Antibody Fv variants against a TfoX family protein

The starting design was an antibody Fv that sat against a TfoX family protein from Alphaproteobacteria, mostly through its heavy chain. Every complex here was modeled, and every binding outcome was predicted from those models rather than measured.

Target: MRRSQDFFEIDLATARKPDFVDFLEAEFNRLVKVETLRFFGGWQFRAAGKQFAILMRDVLYFIADPAMRAELEAAGSQPFSYHKDGRLVVVGRYFSAPDDVMDDIDKLHHWTARAINIS

Starting design: VH: EVQLVQSGAEVKKPGDSLKISCKGSGYTFEDYAIGWVRQKPGKGLEWMGIISTFLGLERYSPSSLGQVSISVDKSISTAYLQWSSLKASDTAMYYCARIEERYSDGGSSLVFEYWGQGTLVTVSS VL: QSVLTQPPSVSAAPGQKVTISCSGSNSNIGSHGVSWYQQLPETAPKLLIYENNKRPSGIPDRFSGSKSGTSATLGITGLQTGDEADYYCGTLDASLNTYVFGTGTKVTVL

Folding the sequences together gives this model.
Amino acid sequence: MRRSQDFFEIDLATARKPDFVDFLEAEFNRLVKVETLRFFGGWQFRAAGKQFAILMRDVLYFIADPAMRAELEAAGSQPFSYHKDGRLVVVGRYFSAPDDVMDDIDKLHHWTARAINIS
Amino acid sequence: EVQLVQSGAEVKKPGDSLKISCKGSGYTFEDYAIGWVRQKPGKGLEWMGIISTFLGLERYSPSSLGQVSISVDKSISTAYLQWSSLKASDTAMYYCARIEERYSDGGSSLVFEYWGQGTLVTVSS
Amino acid sequence: QSVLTQPPSVSAAPGQKVTISCSGSNSNIGSHGVSWYQQLPETAPKLLIYENNKRPSGIPDRFSGSKSGTSATLGITGLQTGDEADYYCGTLDASLNTYVFGTGTKVTVL
């Protein structure tokens, strides 16, 4: 799922933590100790001080190296992108979780473990 | 270690343009926002704005909106503060700071743990 | 307009305790974590306290912070001549969707 320019109303002071963030944090903590922080209008997840995933406008993205990127692309994942000044900006460091991770927790854990090991 | 190194002092005239820099090192630049803080002579700290180093997107304080531009060049881990036309009232010390965005006790917070050394900008006729 | 108000100055003898208040509103201190910054003469600000009462590594425990309602307090015990500086509170403000600093307090060691 591609992010649009709509992400870019930066809301520094938004206080509400979504239930989905709590869910992700709980599932990630089953693998390793995870810290959840804000990330520029969204959320980030760190293990041992290193970011491995972000949640932007309800889409989960993993940090991916070239090998993991190839696997994620094969699963239908897209890089994080947004529009700025009428141009598409692609941030190839982050790739969306495959669509089926929310219906298959073992797949969520698999990709999470992959992303954490890159860090 | 984490360092933010700013460009040197500037002496300018009203109407001049200016771009000052803040280079981050010792950390993953895209993992943290950069903020700019102004301090006019004899005055307190004034928040100017923040930029996502990852998104390249900025938000300004009301007093800075339309007055300055904040930008980044990720390839050299550097943030910028830029004026198209300086005024005498722009005379100030300008600090950059690395910002960690946190959430605790039911609310968001910004933490400015690492600061640059400051860039003194003097604008006089 | 959201303004974080601090006393302009406080003073005490070496070894004494000072407290610095920071008065805000529900849109800032009441809703968000408060930080405190020390600015020694002719230097950049330095983080002393974050998230109301937490100290970053390297900050001695004679610096403490607390928050009650819409007010925050910085405490400095065992005052030393090297503590002579300006001190600022800071936090987010929901109504402005921006960061705000307090008006600043000069600490003088007598």

Residues are numbered sequentially along each chain. Heavy-chain CDR-H2 lay on an aromatic patch formed by target F8, F39, F40, F80, Y82 and Y94. CDR-H3 ran along target E35 to F40 and reached W43 and R46, while CDR-H1 paired with target R93. The light chain touched target L12 and A13. Each mutant was built on, and compared with, the best design so far, called the template.

Mutant 1. Heavy-chain F54R was predicted to be beneficial. This CDR-H2 phenylalanine had packed against target F39, I54, F80, V91 and Y94. Arginine kept F39 and hydrogen-bonded to target Q51, though it lay near the like charge of target R93. Heavy-chain L55 picked up target F39 and Y94, and heavy-chain E30 replaced D31 as the partner of R93. These rearrangements may have outweighed the lost packing. The mutant became the template.

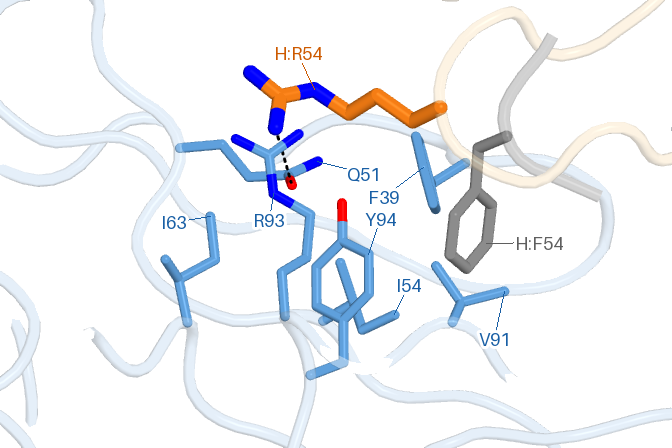
Heavy-chain F54R near target F39, Q51 and R93, with the old side chain gray, the new one orange and target residues blue. Each close-up shows one of several predicted models, with close polar atoms joined by dashes; the discussion ignores those that don't recur across predictions.

Mutant 2. Heavy-chain L57V, R102E and S108T gave a large predicted loss. In the template, L57 packed against target F8, I10, F40 and Y82. In CDR-H3, R102 only grazed target R38, and S108 hydrogen-bonded to the target T14 backbone. The mutant could not be placed reliably, leaving the responsible edit unknown.

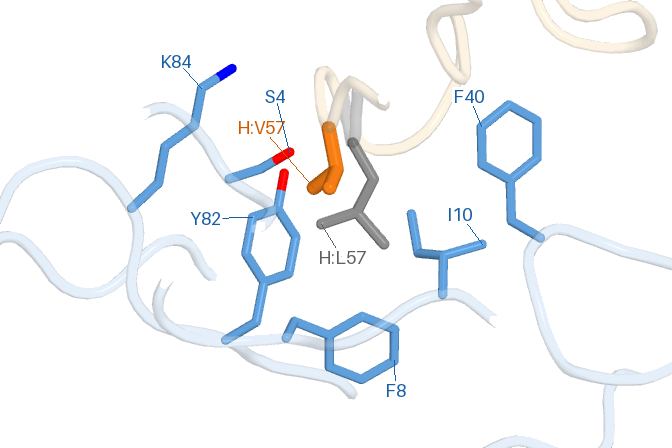
Heavy-chain L57V, overlaid on the earlier pose, near target F8, I10, F40 and Y82.

Mutant 3. With heavy-chain L55F, L57K and S108D, the Fv was much less likely to bind, by the model. L55 had rested on target F39, F80 and Y94. No dependable pose emerged. Charges replacing L57 among hydrophobic residues and S108 beside the target backbone may have been costly, but neither was tested alone.

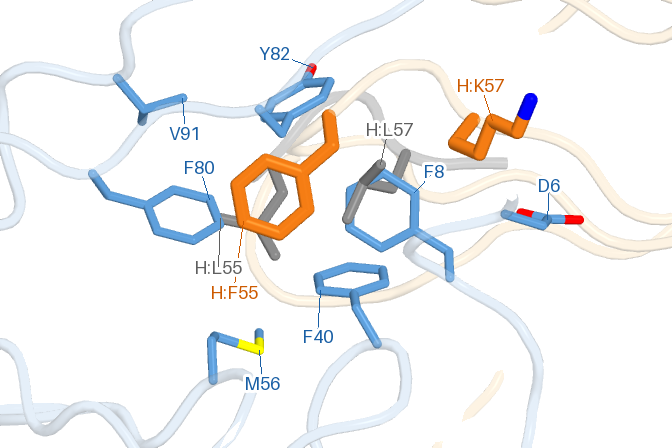
Heavy-chain L55F and L57K near target F8, F40, F80 and Y82.

Mutant 4. Heavy-chain L57W was predicted to be strongly deleterious. Tryptophan kept target I10, F40 and Y82 and reached M56 and F80, but left F8. The pose shifted, and heavy-chain S108 lost its backbone-to-backbone hydrogen bond with target T14. The large ring apparently fitted only by displacing the Fv.

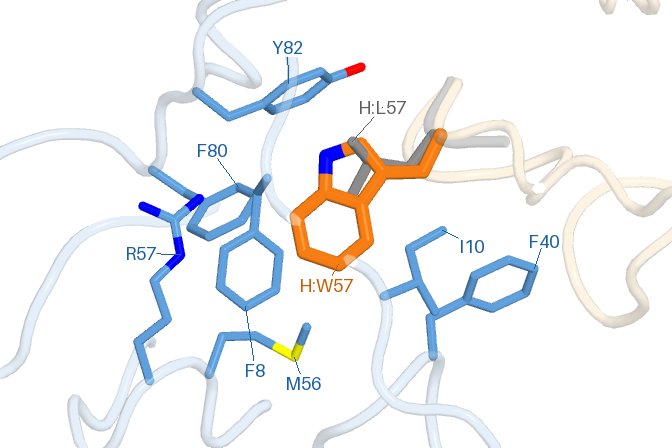
Heavy-chain L57W near target I10, F40, M56, F80 and Y82.

Mutant 5. Heavy-chain I51T and G107P with light-chain N97K were predicted to be very harmful. I51 and G107 had made only glancing contact, whereas N97 in CDR-L3 hydrogen-bonded to the backbone of target I10 and L12. The model found no convincing pose. Removing that amide or stiffening CDR-H3 with proline could each have contributed.

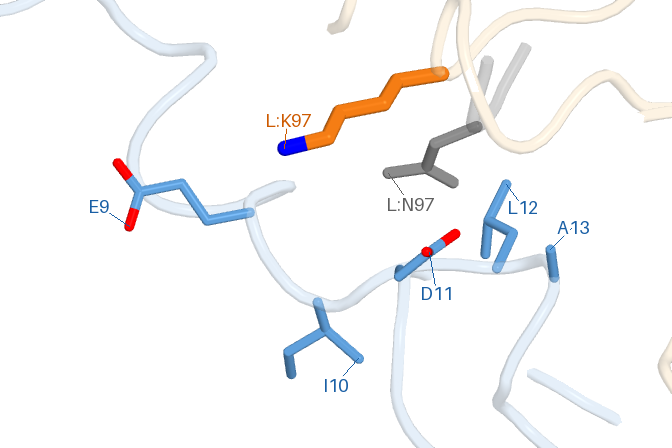
Light-chain N97K beside target E9 through A13.

Mutant 6. A large predicted loss followed heavy-chain L55W and G56F with light-chain N97L. G56 had skimmed target Y82 and K84, next to the backbone hydrogen bond from heavy-chain L55 to Y82. The mutant's placement was uncertain. Adjacent bulky rings may have crowded CDR-H2, and leucine lacks the hydrogen-bonding side chain of light-chain N97.

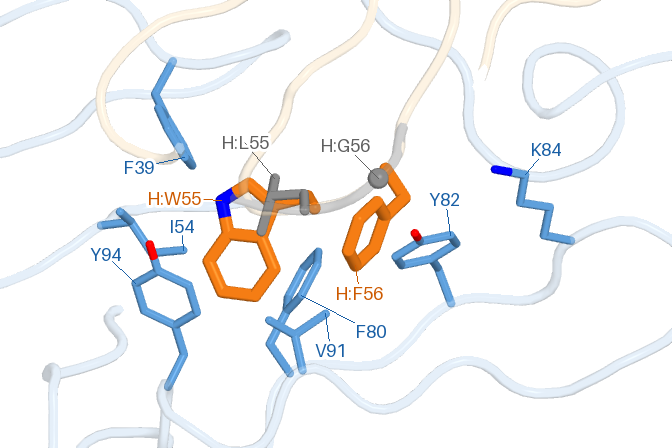
Heavy-chain L55W and G56F, overlaid on the earlier pose, near target F80, Y82 and K84.

Mutant 7. Heavy-chain L55F, L57F and R59V were predicted to be strongly deleterious. F55 added packing on target I54, Y82 and V91, F57 added F80, and V59 touched I10 as well as L12. Heavy-chain R54, however, moved from target F39 and Q51 to Y94. The added rings may have forced it aside, and broader packing did not compensate.

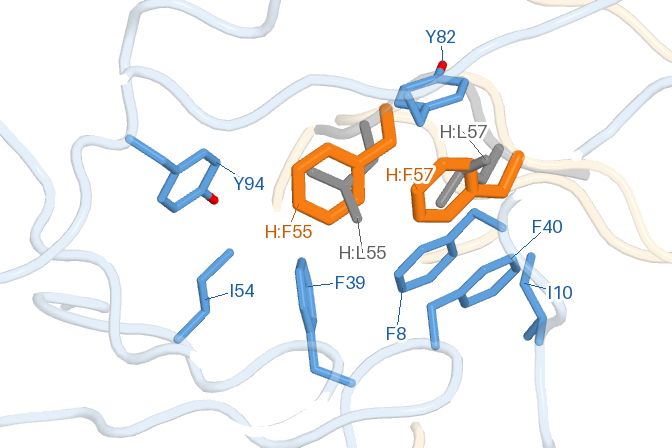
Heavy-chain L55F and L57F near target F8, F39, F40, Y82 and Y94.

Mutant 8. Heavy-chain L55F alone made the Fv less likely to bind, by the model. The ring kept the leucine's contacts and added packing on target F40, M56, Y82 and V91. Heavy-chain R54 lost its hydrogen bond to target Q51 and settled against the like-charged R93, suggesting that F55 and R54 competed for room.

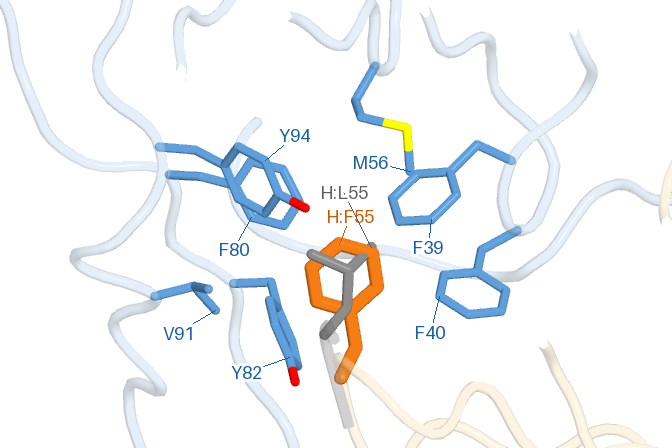
Heavy-chain L55F near target F39, F40, M56, F80 and Y82.

Mutant 9. Heavy-chain S52L, R59H and G107Y produced a predicted loss. L52 stayed on target F40, H59 reached E9 and I10 in addition to L12, and Y107 hardly met the target. Heavy-chain E101 gained a salt bridge to target R38 but left F39. Hydrogen bonds from heavy-chain R54 to target Q51 and heavy-chain S108 to target T14 were also lost, which may explain the decline.

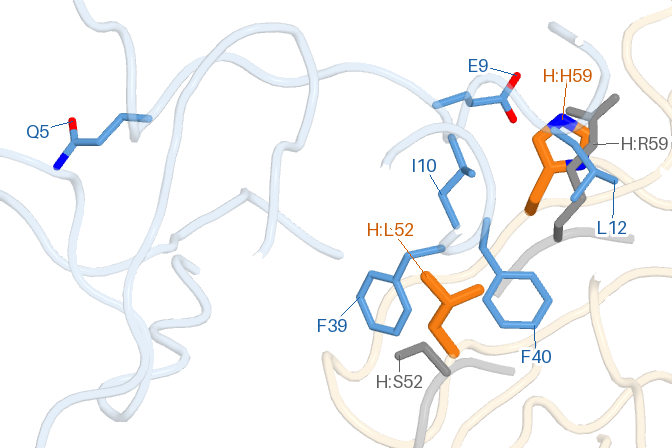
Heavy-chain R59H and S52L near target E9, I10, L12 and F40.

Mutant 10. Heavy-chain Y103K was predicted to be very harmful. This CDR-H3 tyrosine had packed against target R16, K17, R38 and W43 and hydrogen-bonded to the K17 backbone. With lysine, no credible pose remained. An aromatic ring probably suited these basic side chains and the tryptophan, whereas lysine brought positive charge to an already positive site.

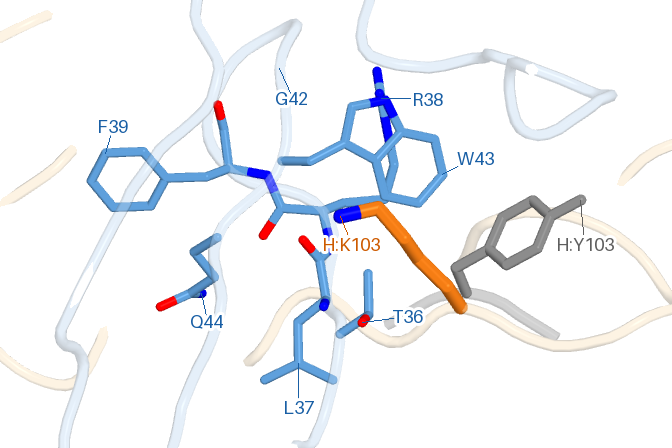
Heavy-chain Y103K, overlaid on the earlier pose, near target R38 and W43.

Mutant 11. Heavy-chain E30D, D31E and R54L gave a predicted gain. In CDR-H1, D30 kept the salt bridge to target R93, and E31 packed against target Q51. L54 lay on target F39, F40, F80 and V91 and, as the pose shifted, took over the backbone hydrogen bond to Y82 from heavy-chain L55, which now reached target F8. Restoring hydrophobic packing and removing a positive charge near R93 plausibly helped, although no edit was isolated. This mutant became the template.

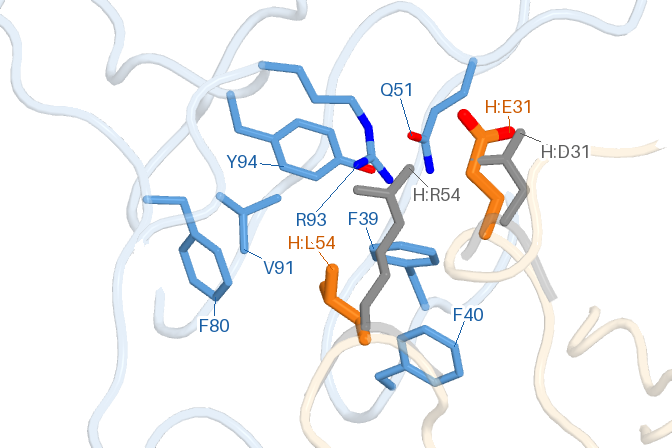
Heavy-chain R54L and D31E near target F39, F40, Q51 and R93, with the old binder overlaid on the new pose.

Mutant 12. Heavy-chain L57P was predicted to be neutral. In the shifted pose L57 packed only against target F8, so proline, which merely brushed F8 and E9, probably had little to lose. Heavy-chain R59 gained a salt bridge to target E9, while light-chain H32 and N97 lost hydrogen bonds to the target backbone. The template was kept.

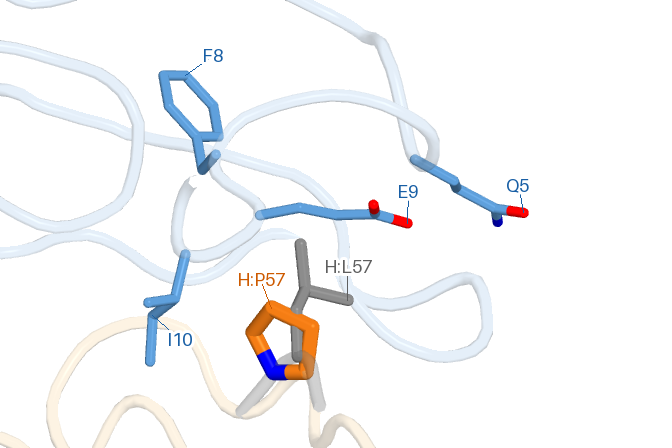
Heavy-chain L57P near target F8 and E9.

Mutant 13. Heavy-chain L55P brought a large predicted loss. Leucine had packed against target F8, F80 and Y82, and proline retained only Y82. Heavy-chain L54 also lost its backbone hydrogen bond to Y82. Proline was probably too short for the patch and may have distorted the loop.

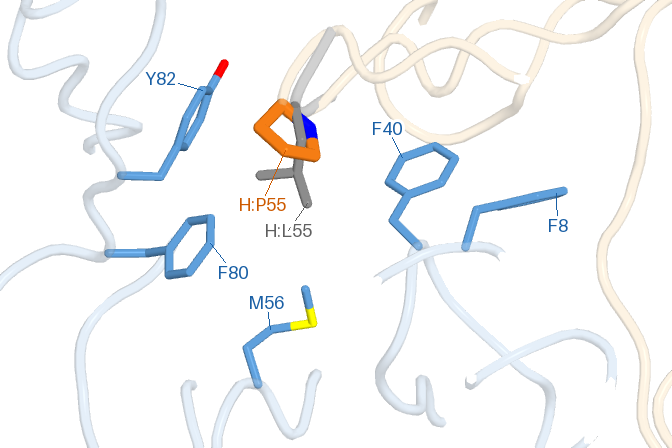
Heavy-chain L55P near target F8, F80 and Y82.

Mutant 14. Heavy-chain L55F was predicted to be helpful on this template. Phenylalanine kept target F8, F80 and Y82, added F40 and M56, and formed a backbone hydrogen bond to K84. Heavy-chain Y103 and S108 gained hydrogen bonds to target A15 and D11, respectively. The contrast with mutant 8 suggested that the ring fitted once heavy-chain R54 was gone and the pose had shifted. The mutant became the template.

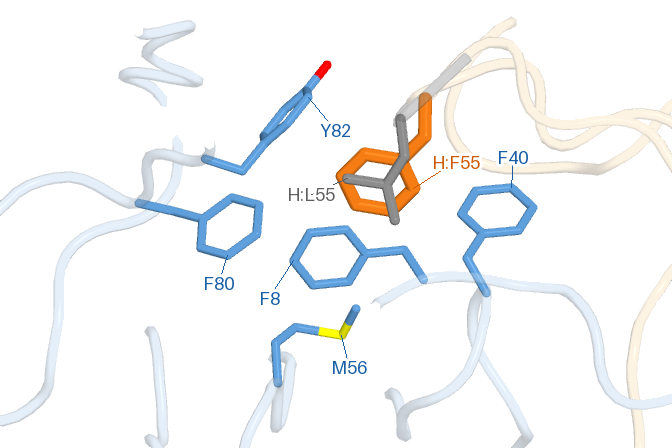
Heavy-chain L55F near target F8, F40, M56, F80 and Y82.

Mutant 15. Heavy-chain A33Y, L54I and Y103N left the Fv far less likely to bind, by the model. Y33 packed against target I10 and F40, which alanine had scarcely reached, but I54 lost target F39. N103 kept target R38 and W43 while losing K17 and the hydrogen bonds to the A15 and K17 backbone. Heavy-chain E101 also lost its backbone pairing with target R38. A loosened CDR-H3 would fit mutant 10, though the edits could not be separated.

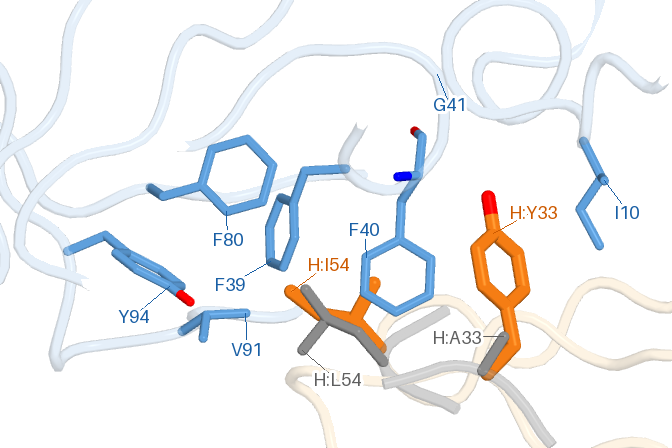
Heavy-chain L54I and A33Y near target I10, F39, F40 and V91.

Mutant 14 was the best design overall, carrying heavy-chain E30D, D31E, F54L and L55F. Its interface was modeled with confidence, and it was predicted to be much more likely to bind than the starting design.

Final design: VH: EVQLVQSGAEVKKPGDSLKISCKGSGYTFDEYAIGWVRQKPGKGLEWMGIISTLFGLERYSPSSLGQVSISVDKSISTAYLQWSSLKASDTAMYYCARIEERYSDGGSSLVFEYWGQGTLVTVSS VL: QSVLTQPPSVSAAPGQKVTISCSGSNSNIGSHGVSWYQQLPETAPKLLIYENNKRPSGIPDRFSGSKSGTSATLGITGLQTGDEADYYCGTLDASLNTYVFGTGTKVTVL

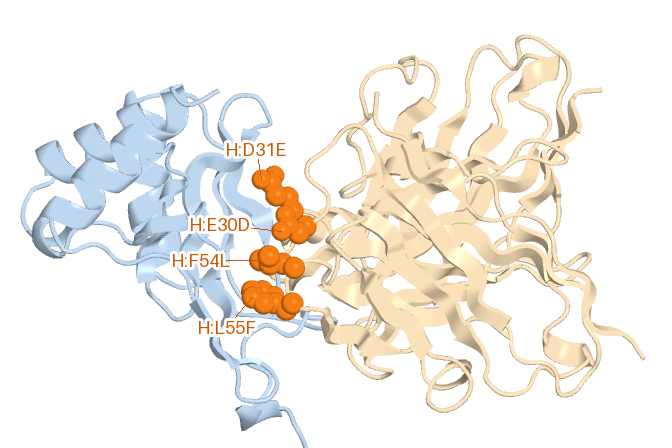
The final complex, with the target pale blue, the binder pale orange and side chains differing from the start as orange spheres.

The predictions favored hydrophobic side chains in CDR-H2 that fitted together: heavy-chain L54 on target F39, F40 and V91, and heavy-chain F55 on target F8, M56, F80 and Y82. They also favored heavy-chain Y103 against target K17, R38 and W43. Around these anchors, the best model paired acidic heavy-chain D30 and E100 with target R93 and R46, and basic heavy-chain R59 and R102 with target E9 and E35, while heavy-chain E101 hydrogen-bonded to the backbone of target R38 and F40. On the heavy chain, the predictions disfavored lysine at 103, proline at 55, and F55 or W57 in the pose held with R54. Extra packing was generally not rewarded when it cost neighboring residues their contacts.